# Tuning a nanobody against a saccharopine dehydrogenase domain protein

An arginine on a target loop stands beside a greasy patch of strand and helix, offering a binder both charge and hydrophobic surface. The target is a saccharopine dehydrogenase NADP binding domain-containing protein from Araneoidea, possibly just one domain of it. All structures and outcomes here are computed predictions, and none comes from an experiment.

Target: MREFDIIIFGASGLTGRYAIEELSHCVNKPPGIKWAIAGRNIEKLKSALTSVQEYLPQGIDIRNIPIIKADTQDPSSVHKMCKRTRLLLNCVGPIFHSDFDSKMMYDDVIK

Starting nanobody: EVQLVESGGGLVQAGGSLRLSCAASGSDSITLLWGWYRQAPGKQRVVVASIVLFRFKSYSNSVKGRFTISRDNAKNTVYLQMNSLKPEDTAVYYCWLLLLGEPDYWGQGTQVTVSS

A model of the two together, with the target as the first chain:
């Protein structure tokens, strides 16, 4: 069983903040989502959580969501991050979504 | 128990279009990912297109600009609009659903054949 259901990679940017907000509305639904945010700049990731928290309804708290350092310039960091989650939502780069090879995103499901 | 019902496959001439549909039933769990894989003869199953959550779409490079994935939440259905079809798109296409707190679900597959 993977540690996380989903990791939002590149979470400090505009697309990533939208993903954080969308996923935050699921945190109180059973059985409980296990998620994290990831990127190369920890302080920007913390700022993204704080910013989104201000717009969330009472009863939703994302302040303790795990933060993972991972950088596309360090492939080992990306590989380790992908092994910890069922699904990676890639928000890094100029495109809204990018296609990961199936080994990195879906290693246990797809080949 | 989730059931996936795929439809819309068939035989089409190169340059033509098809629209695949996959309707899901049997779960109220949060959908993490809904998408399409394909498997050509003698090859492994590969991703074609996906939607993460409600709106975060991804496409393989081979289909970008030609295929469009969309989701109708009221009908609990995902679609793959396939335009400008090529013989290389010939494959069995599988609907794929990843739900929170449940195993992955796969459709039975629908054959798409593109003649030159």
């Amino acid at each position: 069983m993977r540690e996380f259901d989903i990791i939002i990679f590149g979470a400090s940017g505009l697309t990533g903040r939208y993903a954080i907000e969308e996923l935050s509305h699921c945190v109180n639904k059973p059985p409980g989502i296990k998620w994290a945010i990831a990127g190369r700049n920890i302080e920007k990731l913390k700022s993204a959580l704080t910013s989104v928290q201000e717009y969330l309804p009472q009863g939703i708290d994302i302040r303790n969501i795990p933060i993972i350092k991972a950088d596309t310039q360090d492939p080992s960091s990306v590989h380790k991050m992908c092994k910890r989650t069922r699904l990676l939502l890639n928000c890094v780069g100029p495109i809204f979504h990018s296609d990961f090879d199936s080994k990195m995103m879906y290693d246990d499901v797809i080949k | 128990e989730v059931q996936l019902v795929e439809s819309g496959g068939g035989l089409v001439q190169a340059g033509g279009s098809l629209r695949l549909s996959c309707a899901a039933s049997g779960s109220d769990s949060i959908t993490l990912l809904w998408g399409w894989y394909r498997q050509a003869p003698g090859k492994q199953r590969v991703v074609v297109a996906s939607i993460v959550l409600f709106r975060f779409k991804s496409y393989s490079n081979s289909v970008k600009g030609r295929f469009t994935i969309s989701r109708d939440n009221a009908k609990n259905t995902v679609y793959l609009q396939m335009n400008s079809l090529k013989p290389e798109d010939t494959a069995v296409y599988y609907c794929w659903l990843l739900l929170l707190g449940e195993p992955d679900y796969w459709g039975q597959g629908t054959q798409v054949t593109v003649s030159s």

Numbering runs sequentially along each chain, with no antibody scheme. Initially, the binder's CDR3 grips that arginine, Arg86, while CDR2 covers the target's Leu87, Leu89 and the helix carrying Glu22. Mutations always refer to the binder, and each trial is compared with the parent sequence, the best design so far.

## Trial 1: F56Q, G101L, D104W

This combination is far inferior by the score. No reliable pose emerges, so new contacts cannot be read. In the parent sequence, Phe56 rests on the target's Thr15, Tyr18, Ala19 and Leu89, Asp104 forms a salt bridge with Arg86, and Gly101 only grazes the surface. Losing the aromatic ring or the charge pair could each be costly.

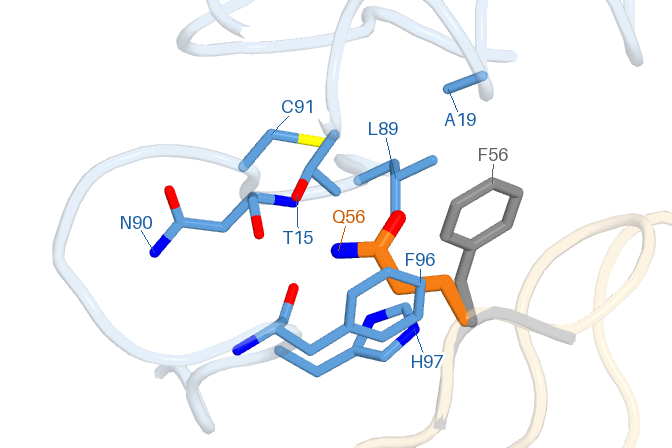
F56Q laid onto the earlier pose near the target's Thr15, Ala19 and Leu89, with the old side chain gray, the new one orange and target residues blue. In every panel, a dashed line is a polar contact in that particular model; the text follows the consensus of the predictions, so the two can differ.

## Trial 2: F54K, L98I

The pair is superior by the score and becomes the parent sequence. In CDR2, Lys54 keeps the backbone hydrogen bond to the target's Glu22 and adds packing against it. Lysine plausibly suits this acidic neighbor, though no salt bridge appears. Ile98 merely brushes the target's Arg86, where leucine lay against Arg86 and Leu87. The pose also moves, and neither mutation can claim the gain alone.

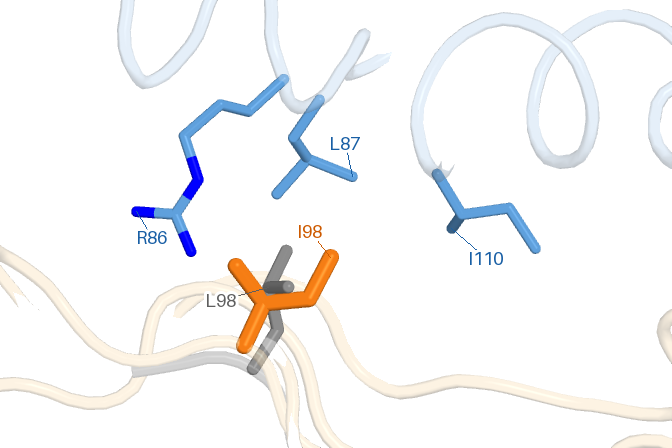
L98I beside the target's Arg86, Leu87 and Ile110.

## Trial 3: S29N, S58R, L99R

The score is essentially level, so the parent sequence stays. Asn29 in CDR1 and Arg58 in CDR2 make only glancing contacts. Arg99 retains leucine's hydrogen bond to the target's Arg86, which uses the binder's backbone and so can survive a side-chain swap.

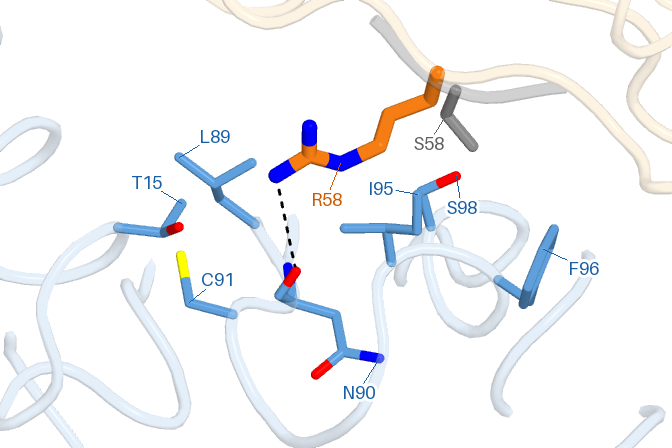
S58R near the target's Thr15, Leu89, Asn90 and Cys91.

## Trial 4: V52I, K57W

These two make no real difference to the score and are dropped. Ile52 keeps valine's contact with the target's Leu89 but loses Leu87. Trp57 finds no steady partner, where lysine hardly had one, so its large ring seems to go unused.

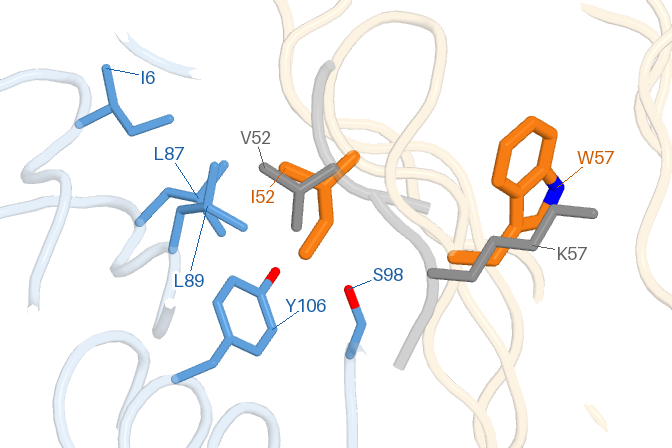
V52I and K57W with the target's Leu87 and Leu89.

## Trial 5: S58R, L99R, L100N

By the score, this variant is on a par with the parent sequence, which stands. Arg58 has no lasting contact, and Arg99 preserves the backbone bond. Asn100 gives up leucine's packing on the target's Asp5, keeps Pro31 and Ile33, and hydrogen-bonds to the Gly32 backbone, apparently an even trade.

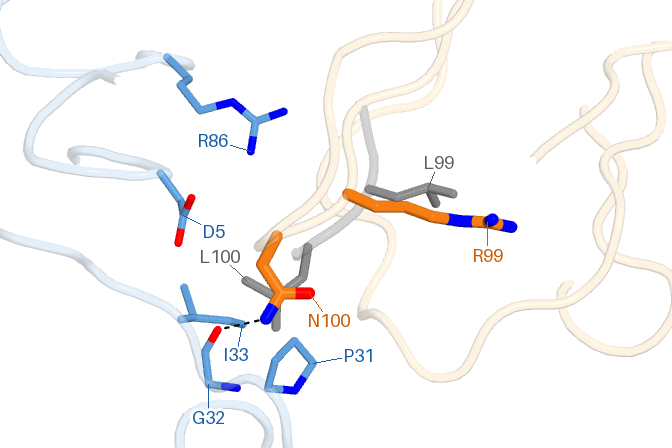
L100N and L99R by the target's Pro31, Gly32, Ile33 and Arg86.

## Trial 6: V52G, K57G

The double glycine is far inferior by the score. It yields no trustworthy pose. Val52 had covered the target's Leu87 and Leu89, while Lys57 only skimmed Ile95. Stripping that hydrophobic cover and loosening CDR2 are both plausible causes.

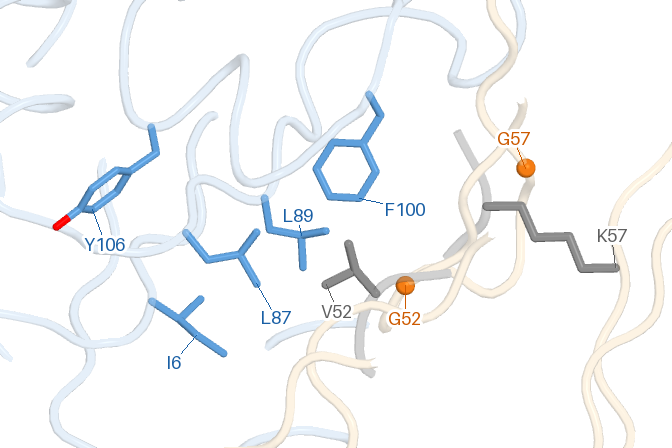
V52G and K57G with the target's Ile6, Leu87 and Leu89.

## Trial 7: S58L, L100I

The score hardly moves, and neither mutation is kept. Leu58 just reaches the target's Leu89, replacing serine's faint touch on Ile95. Ile100 loses the target's Asp5 but holds Pro31 and Ile33, suggesting that this loop accepts similarly sized side chains.

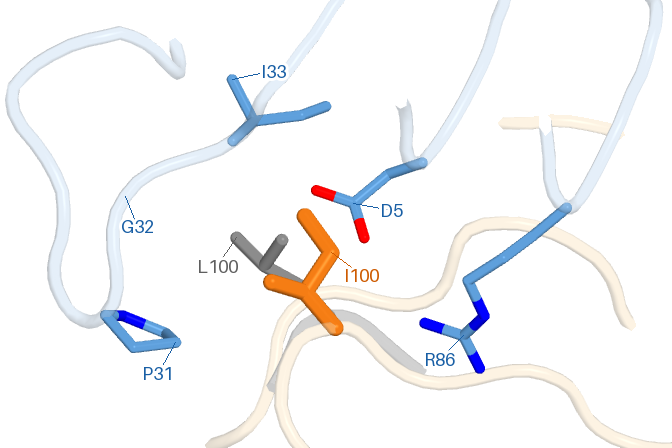
L100I against the target's Pro31, Gly32 and Ile33.

## Trial 8: K54H, Y59I, D104W

This set comes out inferior by the score. His54 reproduces lysine's contacts, and position 59 stays off the target. Trp104 trades the Arg86 salt bridge for packing on the target's Met105, Asp108 and Val109, and the binder's Leu99 loses its bond to Arg86 too. The new packing probably cannot repay those polar losses.

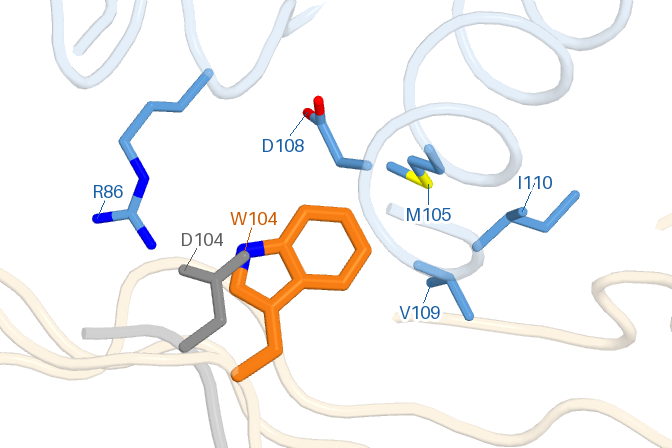
D104W near the target's Arg86, Met105, Asp108 and Val109.

## Trial 9: P103M, D104E

The score rates this pair inferior. Met103, like proline, scarcely meets the target's Arg86. Glu104 keeps the negative charge yet loses the salt bridge, so geometry seems to matter as well. Either the longer acid or the loss of proline's rigidity could be responsible.

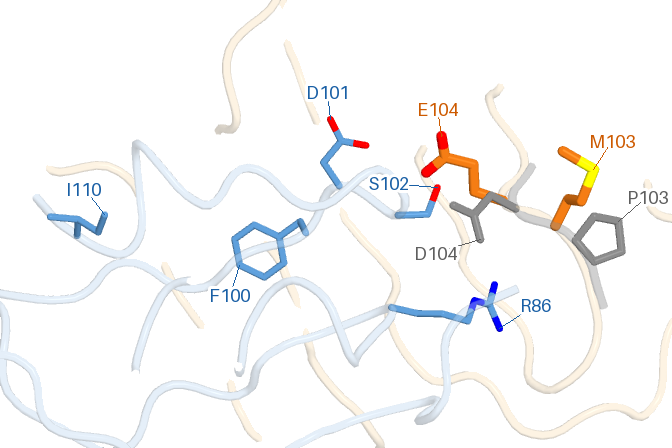
D104E and P103M beside the target's Arg86.

## Trial 10: I98K, L100W

The result is far inferior by the score. Trp100 adds hydrogen bonds to the target's Asp5 and Gly32, and Lys98 packs more widely than isoleucine did. However, Lys98 brings positive charge close to Arg86, and the binder's Phe56 slips off Thr15. Repulsion may outweigh the added contacts.

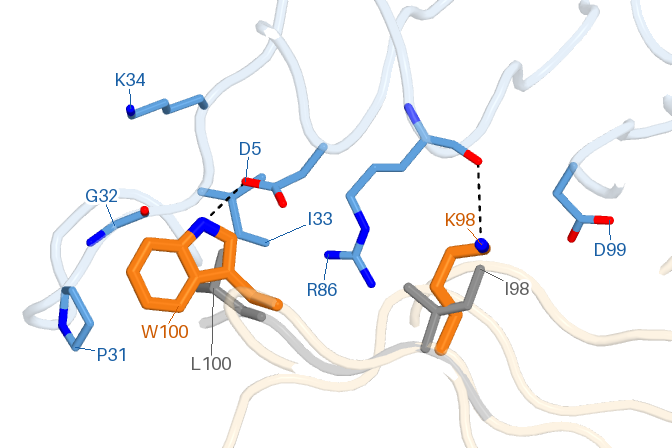
L100W and I98K with the target's Asp5, Gly32, Ile33 and Arg86.

## Trial 11: R55G, I98L, L100N

Together these are inferior by the score. Gly55 forfeits arginine's salt bridge to the target's Glu22, Leu98 leans on Arg86 and Ile110, and Asn100 again bonds to Gly32. The binder's Asp104, though unmutated, loses its bridge to Arg86. Either lost bridge, or a floppier CDR2, might explain the drop.

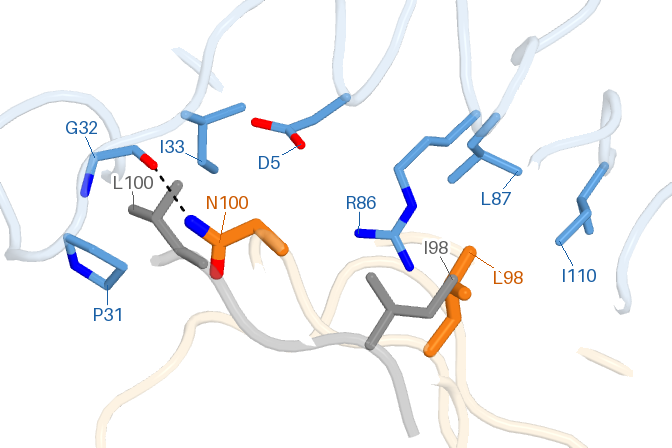
L100N and I98L near the target's Gly32, Arg86 and Ile110.

## Trial 12: L53F, L99H

By the score, the variant is far inferior. His99 keeps the backbone bond to Arg86. Phe53 extends leucine's contacts with the target's Glu22 and Leu23 to Ile6, Cys26 and Ile33. Meanwhile the binder's Lys54 loses its bond to Glu22 and Phe56 leaves Thr15, as though the bulkier ring levers CDR2 out of place.

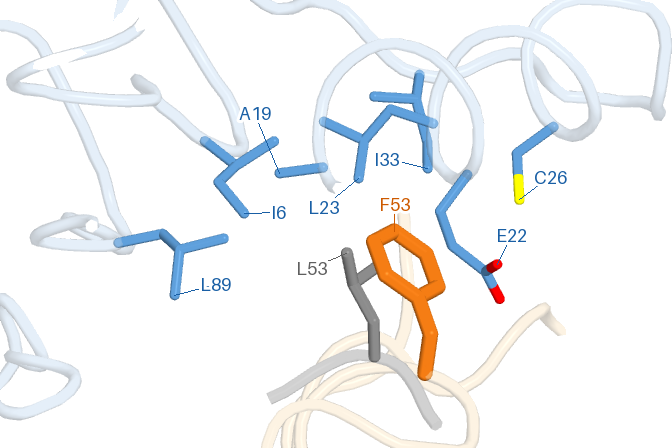
L53F among the target's Ile6, Glu22, Leu23, Cys26 and Ile33.

## Trial 13: L53I, R55L, G101N

This trio proves inferior by the score. Ile53 keeps only the target's Leu23, Leu55 replaces the Glu22 salt bridge with packing, and Asn101 remains peripheral. The binder's Lys54 loses its backbone bond and Ile30 leaves the target's Cys26 and Lys29, suggesting a poorer fit along the helix.

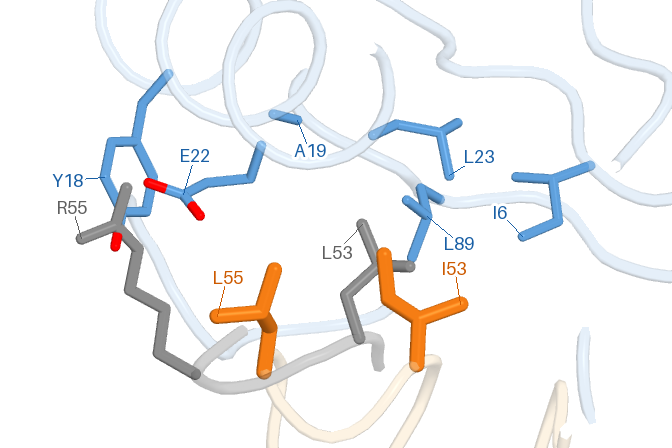
L53I and R55L by the target's Glu22 and Leu23.

## Trial 14: L33A, R55S, S58R

The combination is superior by the score and takes over as the parent sequence. Ala33 in CDR1 still touches the target's Leu87, while Ser55 gives up the Glu22 salt bridge, which is evidently dispensable here. Arg58 now lies on the target's Leu89 and hydrogen-bonds to the Asn90 backbone. The binder's Leu53 gains Ile6, and Ile98 gains Leu87.

S58R brought no gain with its partners in trials 3 and 5. Perhaps the two smaller side chains let the binder settle where arginine becomes useful, but nothing isolates their roles.

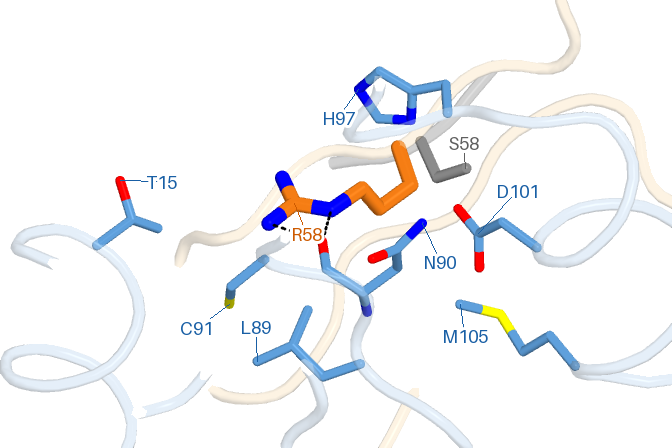
S58R with the target's Leu89, Asn90 and Cys91.

## Trial 15: S55T, I98K, G101E

These mutations leave the design far inferior by the score. Thr55 gains a hydrogen bond to the target's Glu22, and Glu101 stays marginal. Lys98 keeps Leu87 and bonds to the Arg86 backbone, but again puts like charges together, a likely penalty. The binder's Ile30 also loses Cys26 and Lys29, and Leu53 loses Ile6.

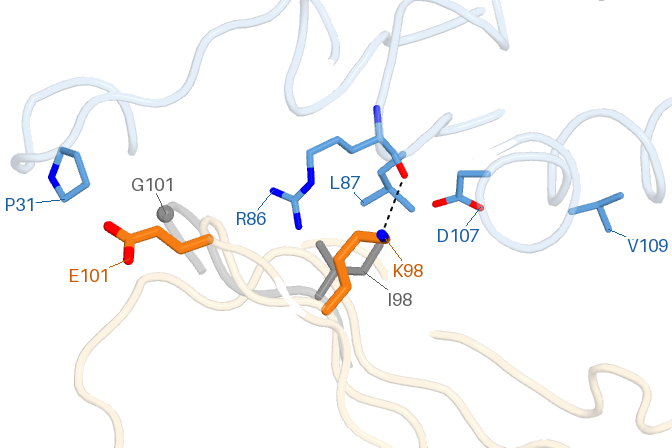
I98K and G101E near the target's Pro31, Arg86 and Leu87.

## Trial 16: S55Q, R58N, D104V

The score places this variant far inferior to the parent sequence. Gln55 hydrogen-bonds to the target's Glu22, but Asn58 abandons Leu89 and Asn90 for Phe96 and His97. Val104 swaps the Arg86 salt bridge for contact with the target's Phe100. Losing both anchors probably outweighs the new bond.

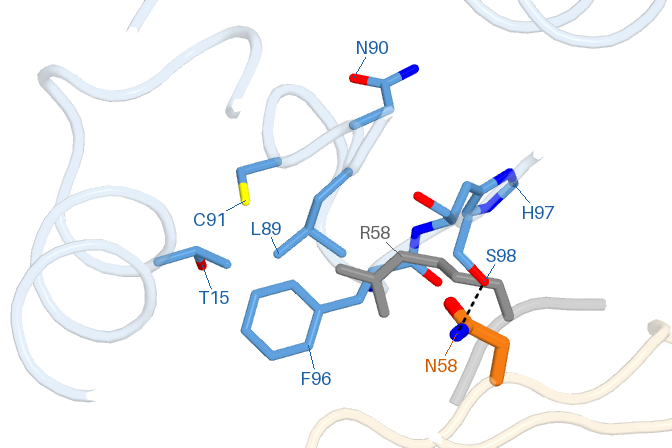
R58N near the target's Leu89, Asn90, Phe96 and His97.

## What this target wants

The best design comes from trial 14 and carries L33A, F54K, R55S, S58R and L98I. It is far superior to the start by the score, with a confidently predicted interface.

Final nanobody: EVQLVESGGGLVQAGGSLRLSCAASGSDSITLAWGWYRQAPGKQRVVVASIVLKSFKRYSNSVKGRFTISRDNAKNTVYLQMNSLKPEDTAVYYCWLILLGEPDYWGQGTQVTVSS

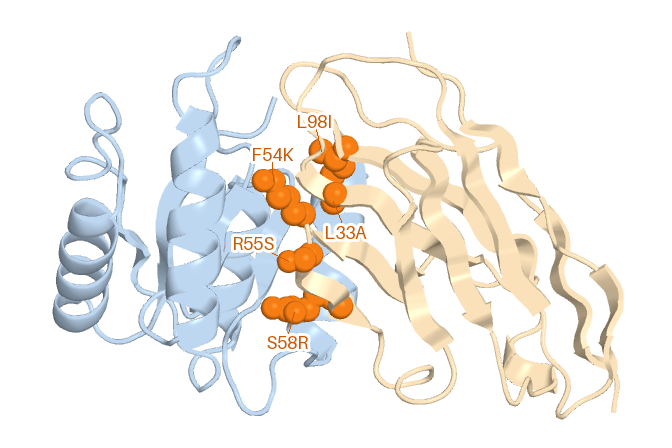
The final complex, with the target pale blue, the binder pale orange and side chains that differ from the start as orange spheres.

The predictions favor a CDR3 that holds the target's Arg86 through Asp104 and the backbones of residues 99 and 102. Nearby, they favor uncharged Ile98 on the target's Leu87 and a medium-sized residue at 100 against Pro31 and Ile33.

In CDR2, they favor hydrophobic Val52, Leu53 and Phe56 over the target's Leu89 and adjoining helix, with Lys54 against Glu22. Arg58 reaches the target's Asn90 backbone in the company of small Ala33 and Ser55, while the binder's Ile30 covers Cys26 and Lys29.

Mutations were always tested in groups, so the cautions are inferences. The predictions disfavor replacing Asp104, putting lysine at 98, reshaping Leu53, making 56 polar, or placing glycines in CDR2. Extra contacts offer little when the existing anchors slip.